Engineer: The target is methylthioribose kinase from Metalysinibacillus jejuensis, possibly a single domain of it: MIQQFIELGQGYGDVYELIALVDTNKHRFHQAFIFTAKTDDGKPVASLAVAFKPVGESKFMPIYLCREGIPYDEEKLAQRIVVFTEAIQAIERNPVTVELKHSSVFKELALYYQHVVGILRMNNYLPNL

The starting design is a 94-residue minibinder: QTLEEILRIFFFVSEKLSDDPDKDSMKVTFDGDDLDVKVKRKGDKITIDINYGGEPFELEIETERISKNEIHITITFNVGGEIKTDEIIIRENN

The predicted pose of the binder on its target:
């Protein structure tokens, strides 16, 4: 099974592109994620992602990612997080929040997301199809 | 071995192990070098011993369920005796 992050385009509409993918691919929805982390200067940020089941007999699981480093404050969620969460709840699902403790081991957030996928596979939180 | 190289190897290994969850070893070629992997699963702990081109490193992954909605995962990297630890917290909302 191959999971691969697919970064959505740049611009103000990235969360709405992710939501549109969810709406048009409801039957393949696997899991929505809110990844929270801290930047090198300690600022809390979030990225939004949705993993979809493979098409037919494919071994490819796309994980579409909105990776703009959305400012994260769980007492006052940014509008993009609220809109995303409501869209996932509209299909009777909930996002999973994955807190990535900032580690001196990692300098690049995208590389860290690949590491997290490996951990989730080994712990059966992602399908091994 | 750089940390980035170790993470790429782990990402590759995790894919191969997820295709066969009972697999506890593999010997393959990765980026032109021999990759020898052994996996030990005991309770909530997974230990992955890797030898890549003659260089050993180890990962330990330990999972602890804190509550119905919260899971803590601790990852320990041991590269040539240098130990680094990280933590991932998963929270679900019903």
């Amino acid at each position: 099974m191959i999971q691969q992050f697919i970064e959505l385009g740049q611009g103000y509409g990235d969360v709405y592109e992710l939501i549109a993918l969810v709406d048009t691919n409801k039957h393949r929805f696997h899991q929505a994620f809110i990844f929270t982390a801290k930047t090198d200067d300690g600022k809390p940020v979030a990225s939004l992602a949705v993993a979809f089941k493979p098409v037919g007999e494919s071994k490819f699981m796309p994980i579409y990612l909105c990776r703009e480093g959305i400012p994260y404050d769980e007492e006052k969620l940014a509008q993009r997080i609220v809109v995303f969460t409501e869209a996932i709840q509209a299909i009777e699902r909930n996002p999973v929040t994955v807190e990535l403790k900032h580690s001196s081991v990692f300098k690049e957030l995208a590389l860290y997301y690949q590491h997290v996928v490996g951990i989730l596979r080994m712990n059966n939180y992602l399908p091994n199809l | 071995q750089t940390l980035e190289e170790i993470l790429r190897i782990f990402f590759f290994v995790s894919e191969k192990l997820s295709d066969d969850p009972d697999k506890d070893s593999m010997k393959v070629t990765f980026d032109g070098d021999d990759l020898d992997v052994k996996v030990k699963r005991k309770g909530d702990k997974i230990t992955i011993d890797i030898n890549y081109g003659g260089e050993p490193f180890e990962l330990e992954i330990e999972t602890e369920r804190i509550s119905k909605n919260e899971i803590h995962i601790t990852i320990t990297f041991n590269v040539g005796g240098e130990i680094k630890t990280d933590e991932i917290i998963i929270r679900e909302n019903n």

How does it sit?

Analyst: All structures and binding effects here are computed, not measured. The binder's sixth strand pairs with the target backbone at T97, E99 and K101. Its first helix and sheet enclose the target helix bearing H115, I119 and M122, and also meet target loop residues V105 and F106. Each design is compared with the reference, the best so far.

Engineer: Would the binder with L7->A and F11->N bind more weakly than the start, or more strongly?

Analyst: Probably neither; the predictions are roughly equal. In the first helix, A7 keeps target F106 but loses L111 and H115. N11 gives up the ring's contacts with target Q114 and V117 and adds a hydrogen bond to R121, perhaps compensating. The start remains the reference.

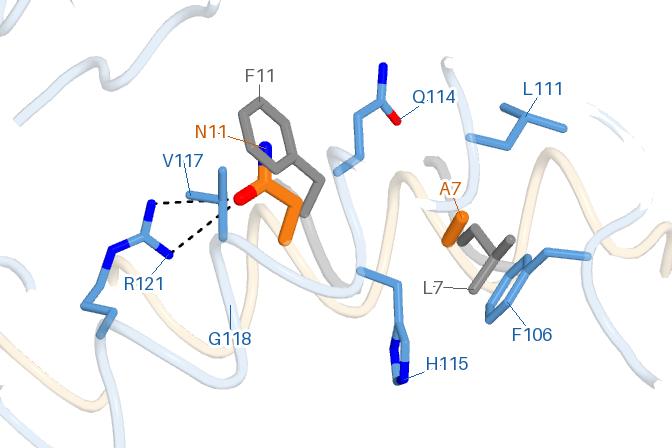
F11->N and L7->A near target F106, H115 and R121, with old side chains gray, new ones orange and target residues blue. Only one of the repeated predictions is pictured each time, with dashes for its possible hydrogen bonds; the discussion ignores those that don't recur across predictions.

Engineer: Characterise the effect of P21->S and I48->M.

Analyst: Neutral: predicted binding is unaltered, so neither is kept. Loop residue S21 grazes target N128, and M48 in the third strand reaches target M122. Neither position had a steady contact before, but binder F77 and D86 lose some packing.

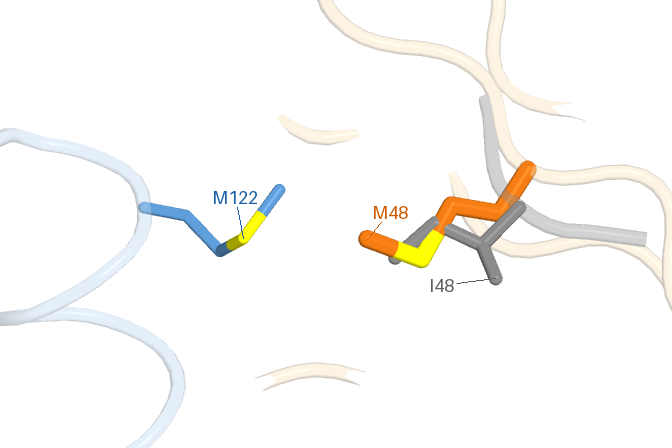
I48->M beside target M122.

Engineer: Tighter or looser after F11->N, S14->V, S18->A and I88->V?

Analyst: Far tighter, as modelled, and this becomes the reference. N11 hydrogen-bonds to target H115 and the L111 backbone, whereas F11 lay toward V117 and R121. V14 exchanges serine's bond to target R121 for contact with I119, and A18 trades target N128 for M122. On the sixth strand, V88 leaves target I119 for Y112 and V116. Small nonpolar side chains plausibly fit the target helix better, though no single mutation can take the credit.

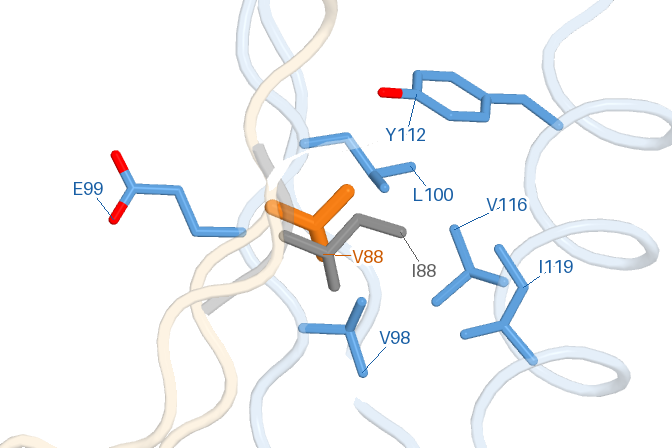
I88->V among target L100, Y112, V116 and I119.

Engineer: Any binding benefit from E15->D, I48->M, R91->S and E92->T?

Analyst: None. They are a large predicted liability. The shorter D15 forms a salt bridge with target R121 but abandons hydrogen bonds to Q3 and Q114. S91 keeps the strand pairing without the salt bridge to target E99. M48 only brushes target M122, and T92 loses target L129. Lost side-chain reach may explain part of the cost.

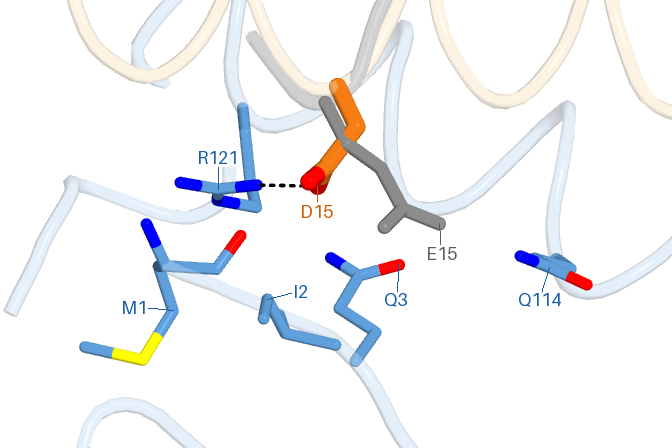
E15->D near target Q3, Q114 and R121.

Engineer: Do E15->S and A18->L compromise recognition of the target?

Analyst: Yes, predicted recognition suffers. Position 15 leaves target Q3 and Q114, and both new side chains meet target N128. The binder shifts, and its N11 loses the bonds to target L111 and H115. A shortened anchor beside added bulk may displace the helix.

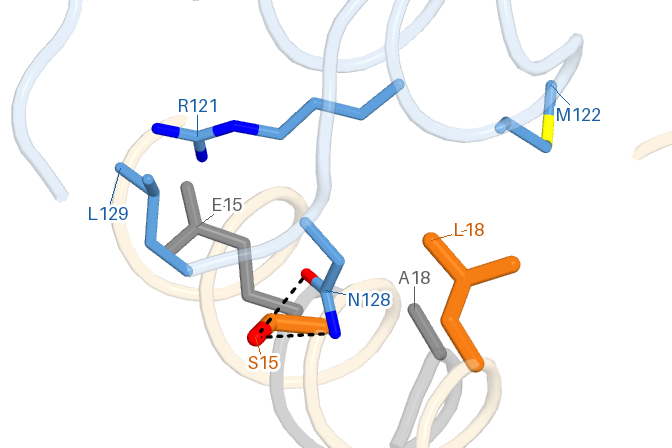
E15->S and A18->L near target R121, M122 and N128, with the old binder laid onto the new pose.

Engineer: Would a design with A18->D, I46->Q, I75->T and I89->Y bind more weakly or more strongly?

Analyst: Much more weakly, by prediction. D18 loses target M122, Q46 scarcely reaches it, and T75 in the fifth strand loses target I119. Y89 keeps isoleucine's partners. The likely problem is placing polar groups against a hydrophobic patch.

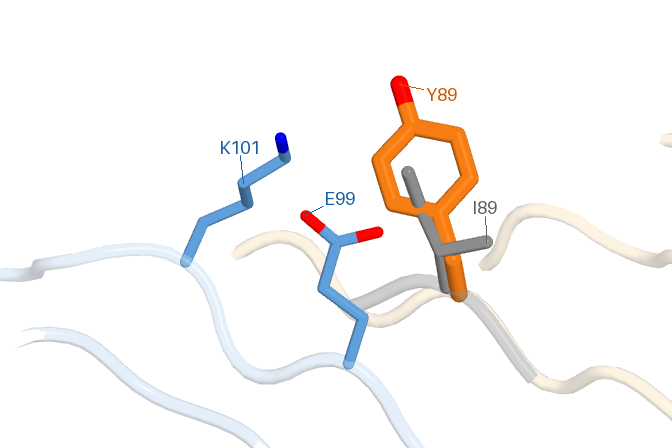
I89->Y beside target E99 and K101.

Engineer: What is the effect of L7->A and V79->I?

Analyst: Favourable: predicted binding improves, and both enter the reference. A7 keeps target F106 and releases V105, which binder L3 and F10 now contact. I79, in the fifth strand, also grazes it, where valine had no steady partner. Trimming position 7 may let its neighbours approach this loop, although the earlier design containing A7 shows no gain.

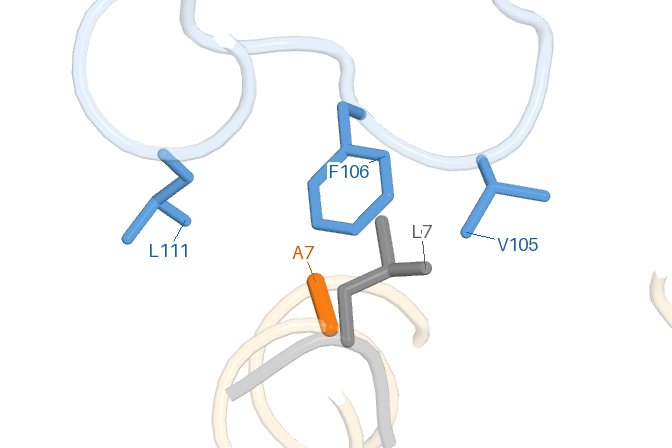
L7->A near target V105, F106 and L111.

Engineer: Tighter or looser after N11->D and V88->I?

Analyst: Looser, in the prediction. D11 bonds to target Q114 and the H115 backbone, replacing bonds to the L111 backbone and H115 side chain. Aspartate lacks asparagine's hydrogen-bond donor, which may matter. I88 adds target L100, but nearby binder D86 loses contact with target Y112.

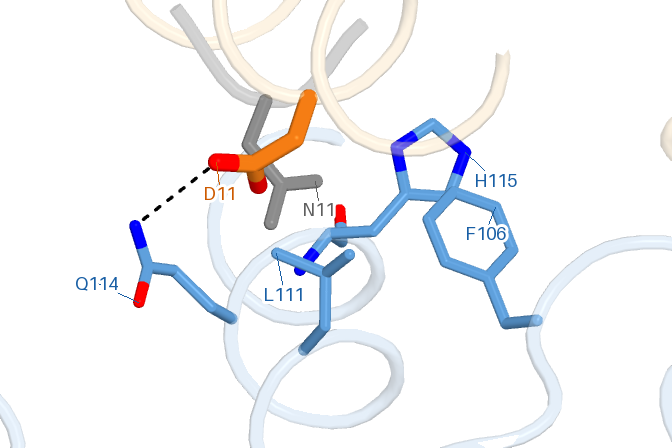
N11->D among target L111, Q114 and H115.

Engineer: Any benefit from I46->H, I71->Y, F77->I and I90->M?

Analyst: No predicted benefit, no harm, so the reference stands. These sheet positions lose target M122, Y125, F106 and V98, respectively. Binder F10 and T63 pick up target F106 and Y125, possibly offsetting the losses.

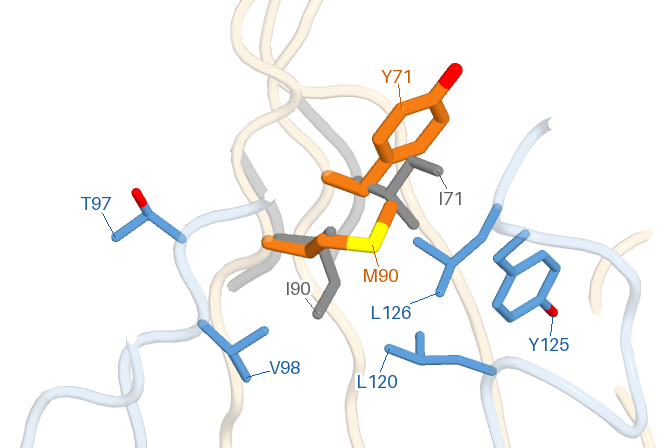
I90->M and I71->Y near target V98, L120 and Y125.

Engineer: Do E15->R and D19->V compromise recognition?

Analyst: No, modelled recognition is about the same, and neither is kept. R15 loses glutamate's hydrogen bonds and just reaches target Q114. V19 stays against target M1 but loses the salt bridge to R121. These polar links appear dispensable.

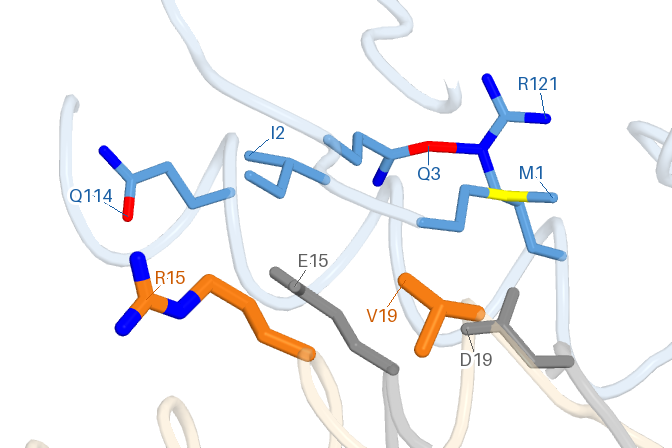
E15->R and D19->V near target M1, Q3, Q114 and R121.

Engineer: Weaker or stronger with I71->T, D86->Y, V88->A and R91->K?

Analyst: Far weaker is the expectation. Y86 leaves target S103 and Y112 for H102 and H115. A88 loses target V116, K91 loses the salt bridge to target E99, and T71 loses target Y125. Much of the sixth strand's side-chain support goes at once, so the blame cannot be divided.

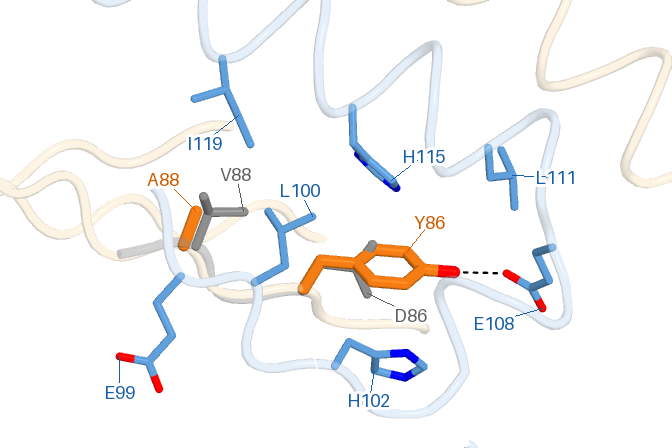
D86->Y and V88->A near target L100, H102, H115 and I119.

Engineer: Characterise A7->Y, I73->L, V88->H and I90->V.

Analyst: Unfavourable: computed binding suffers. Y7 adds a hydrogen bond to the target V105 backbone, while L73 and V90 keep their partners. H88 leaves target V116 and bonds to Y112. A polar ring may suit that largely nonpolar site poorly, despite the new bond.

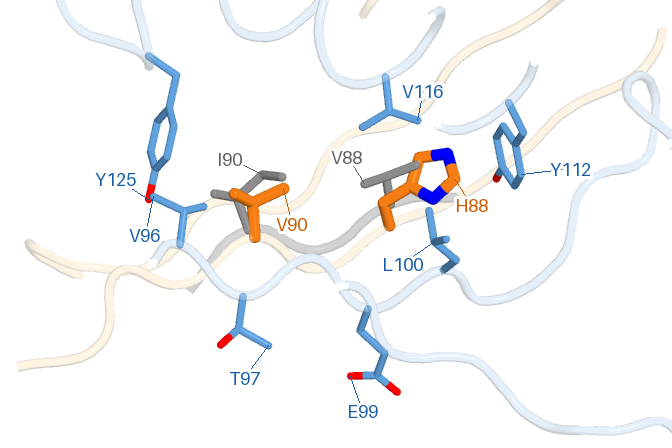
V88->H and I90->V near target L100, Y112, V116 and Y125.

Engineer: Tighter or looser after A18->E, I71->V, K84->E and E92->L?

Analyst: Neither, really, as predicted, so the reference stays. E18 gains a salt bridge to target R121 as binder D19 loses its own. V71 keeps target Y125, E84 trades target V105 for a bond to S104, and L92 moves from target Y125 to V96. The exchanges seem to cancel.

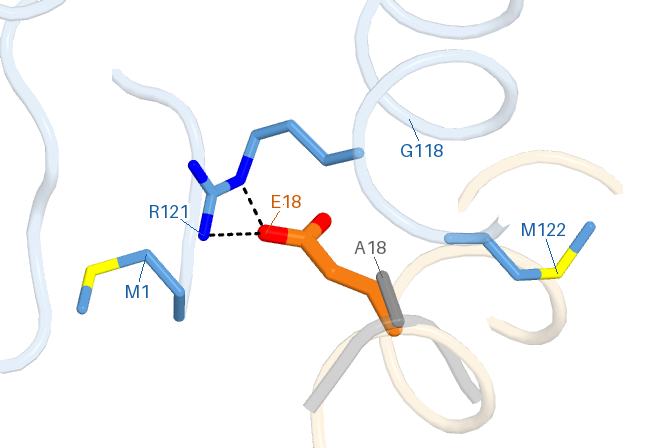
A18->E beside target R121 and M122.

Engineer: Any benefit from D86->F and E87->S?

Analyst: None; the predicted penalty is large. S87 preserves the backbone pairing with target K101. F86 adds contacts with target F106, H115 and I119 but loses the hydrogen bond to S103, while binder V14 loses target I119. The ring may intrude where the binder helix sits, besides removing a polar anchor.

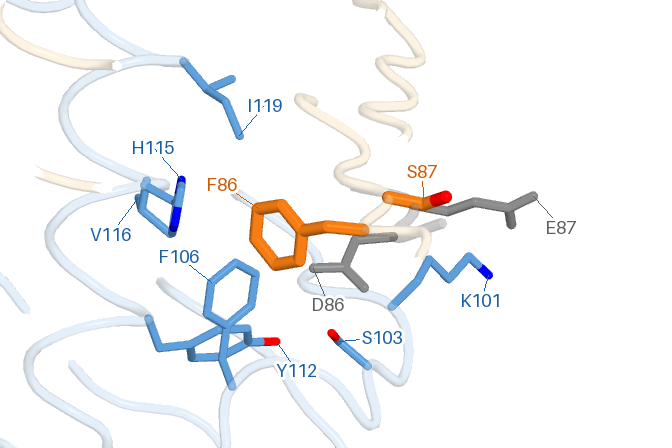
D86->F and E87->S near target K101, S103, F106 and Y112.

Engineer: Do L17->M, I46->L, I75->V and N93->A compromise recognition?

Analyst: Yes, severely, according to the prediction. M17 and L46 still meet target M122. The shorter V75 loses target I119, and loop residue A93 loses hydrogen bonds to target N94 and P95. A gap in the hydrophobic centre and a loosened strand end could both contribute.

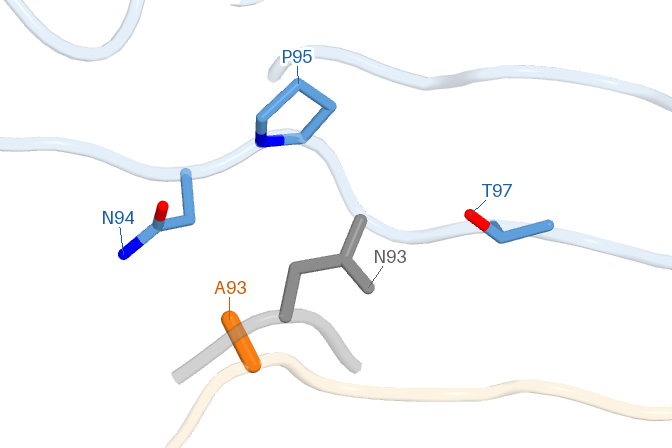
N93->A near target N94, P95 and T97.

Engineer: Would I61->L with I79->A bind more weakly than the reference, or more strongly?

Analyst: Much more weakly, as computed. L61 in the fourth strand retains target I119 and M122, and A79 loses only a glancing contact with target V105. Binder T63 also loses its bond to target N123, but these changes don't readily explain so large a drop.

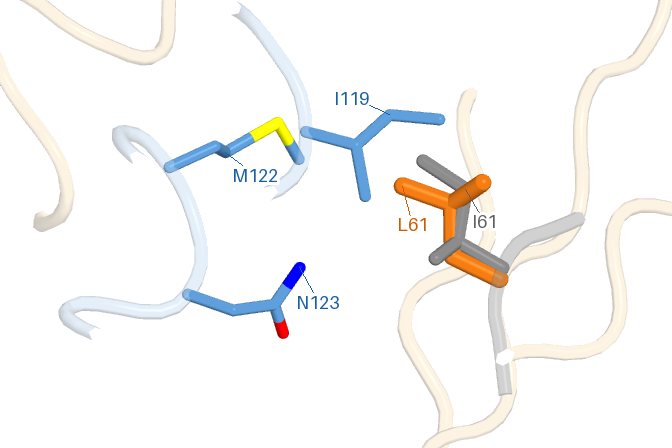
I61->L beside target I119, M122 and N123.

Engineer: What is the effect of V14->F, D19->P, I89->T and I90->L?

Analyst: Strongly unfavourable for predicted binding. F14 adds target H115 but puts a large ring against G118, where the helices approach closely. P19 loses the bonds to target M1 and R121, T89 retains only backbone pairing, and L90 trades target V98 and Y125 for V96. Crowding and proline's rigidity are plausible causes.

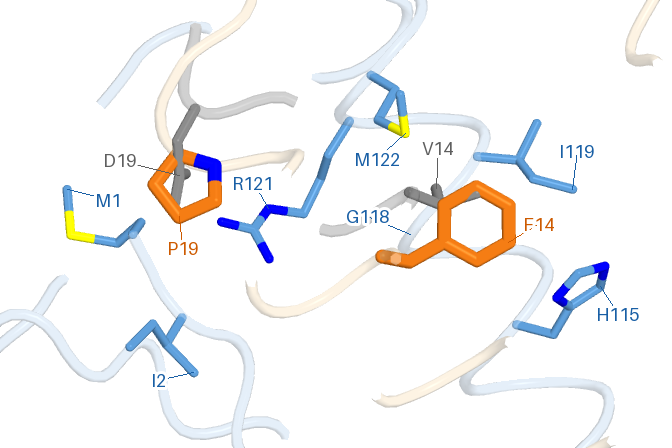
V14->F and D19->P near target M1, G118, I119 and R121.

Engineer: Tighter or looser after E15->L and E92->F?

Analyst: Tighter, by prediction, and both join the reference. L15 lies against target Q3 and Q114 without glutamate's hydrogen bonds. F92, just past the sixth strand, leaves target Y125 for V96. Nonpolar side chains may cover these edges without the cost of burying charge, though neither mutation is isolated.

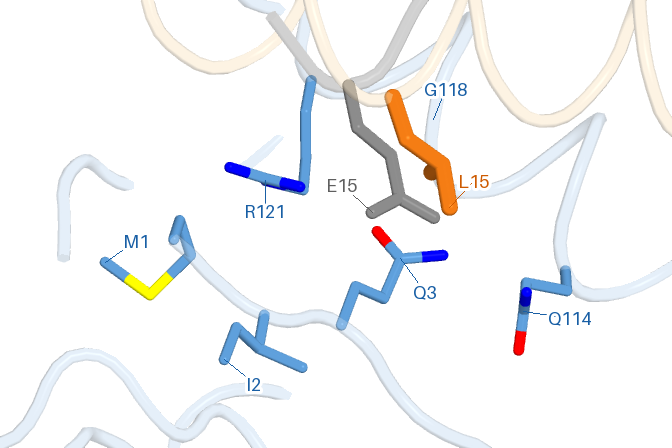
E15->L near target Q3 and Q114.

Engineer: Any benefit from D86->Y and N93->L?

Analyst: None. The pair is a predicted liability. Y86 touches target S103, F106 and Y112 but forfeits aspartate's hydrogen bonds to S104 and Y112. L93 gains target P95 while losing the backbone bond to N94. Packing apparently cannot replace those polar links.

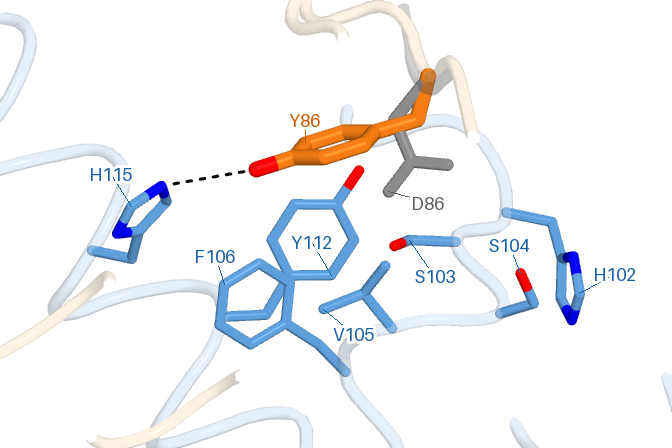
D86->Y among target S103, S104, F106 and Y112.

Engineer: Which design is best overall?

Analyst: The one carrying L7->A, F11->N, S14->V, E15->L, S18->A, V79->I, I88->V and E92->F. It is predicted to bind far better than the start, with a confidently modelled interface.

Its sequence is: QTLEEIARIFNFVVLKLADDPDKDSMKVTFDGDDLDVKVKRKGDKITIDINYGGEPFELEIETERISKNEIHITITFNIGGEIKTDEVIIRFNN

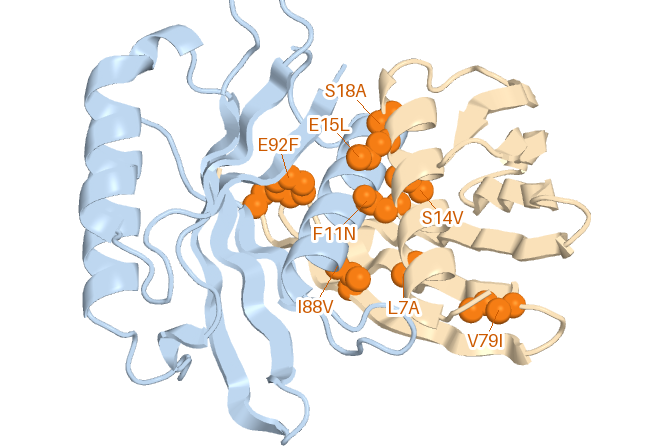
The whole final complex, with the target pale blue, the binder pale orange and side chains that differ from the start as orange spheres.

Engineer: What does this target want from a binder?

Analyst: The predictions favour an edge strand paired with target T97 to K101, beside hydrophobic cover for target I119 and M122 from binder I46, I61, I73 and I75. Along that strand, they favour aspartate at 86 for hydrogen bonding to the target loop, valine at 88, and arginine at 91 opposite target E99.

On the binder helix, they favour compact residues at 7, 14 and 18, asparagine at 11, and leucine at 15, long enough to reach target Q3 and Q114. Binder I79 and F92 cover target V105 and V96 at the edges.

Designs fare worse with aromatic rings at binder 14 or 86, shorter side chains at 75, short polar ones at 15, or replacements for V88. Because the mutations come in groups, each preference is an inference from the predictions.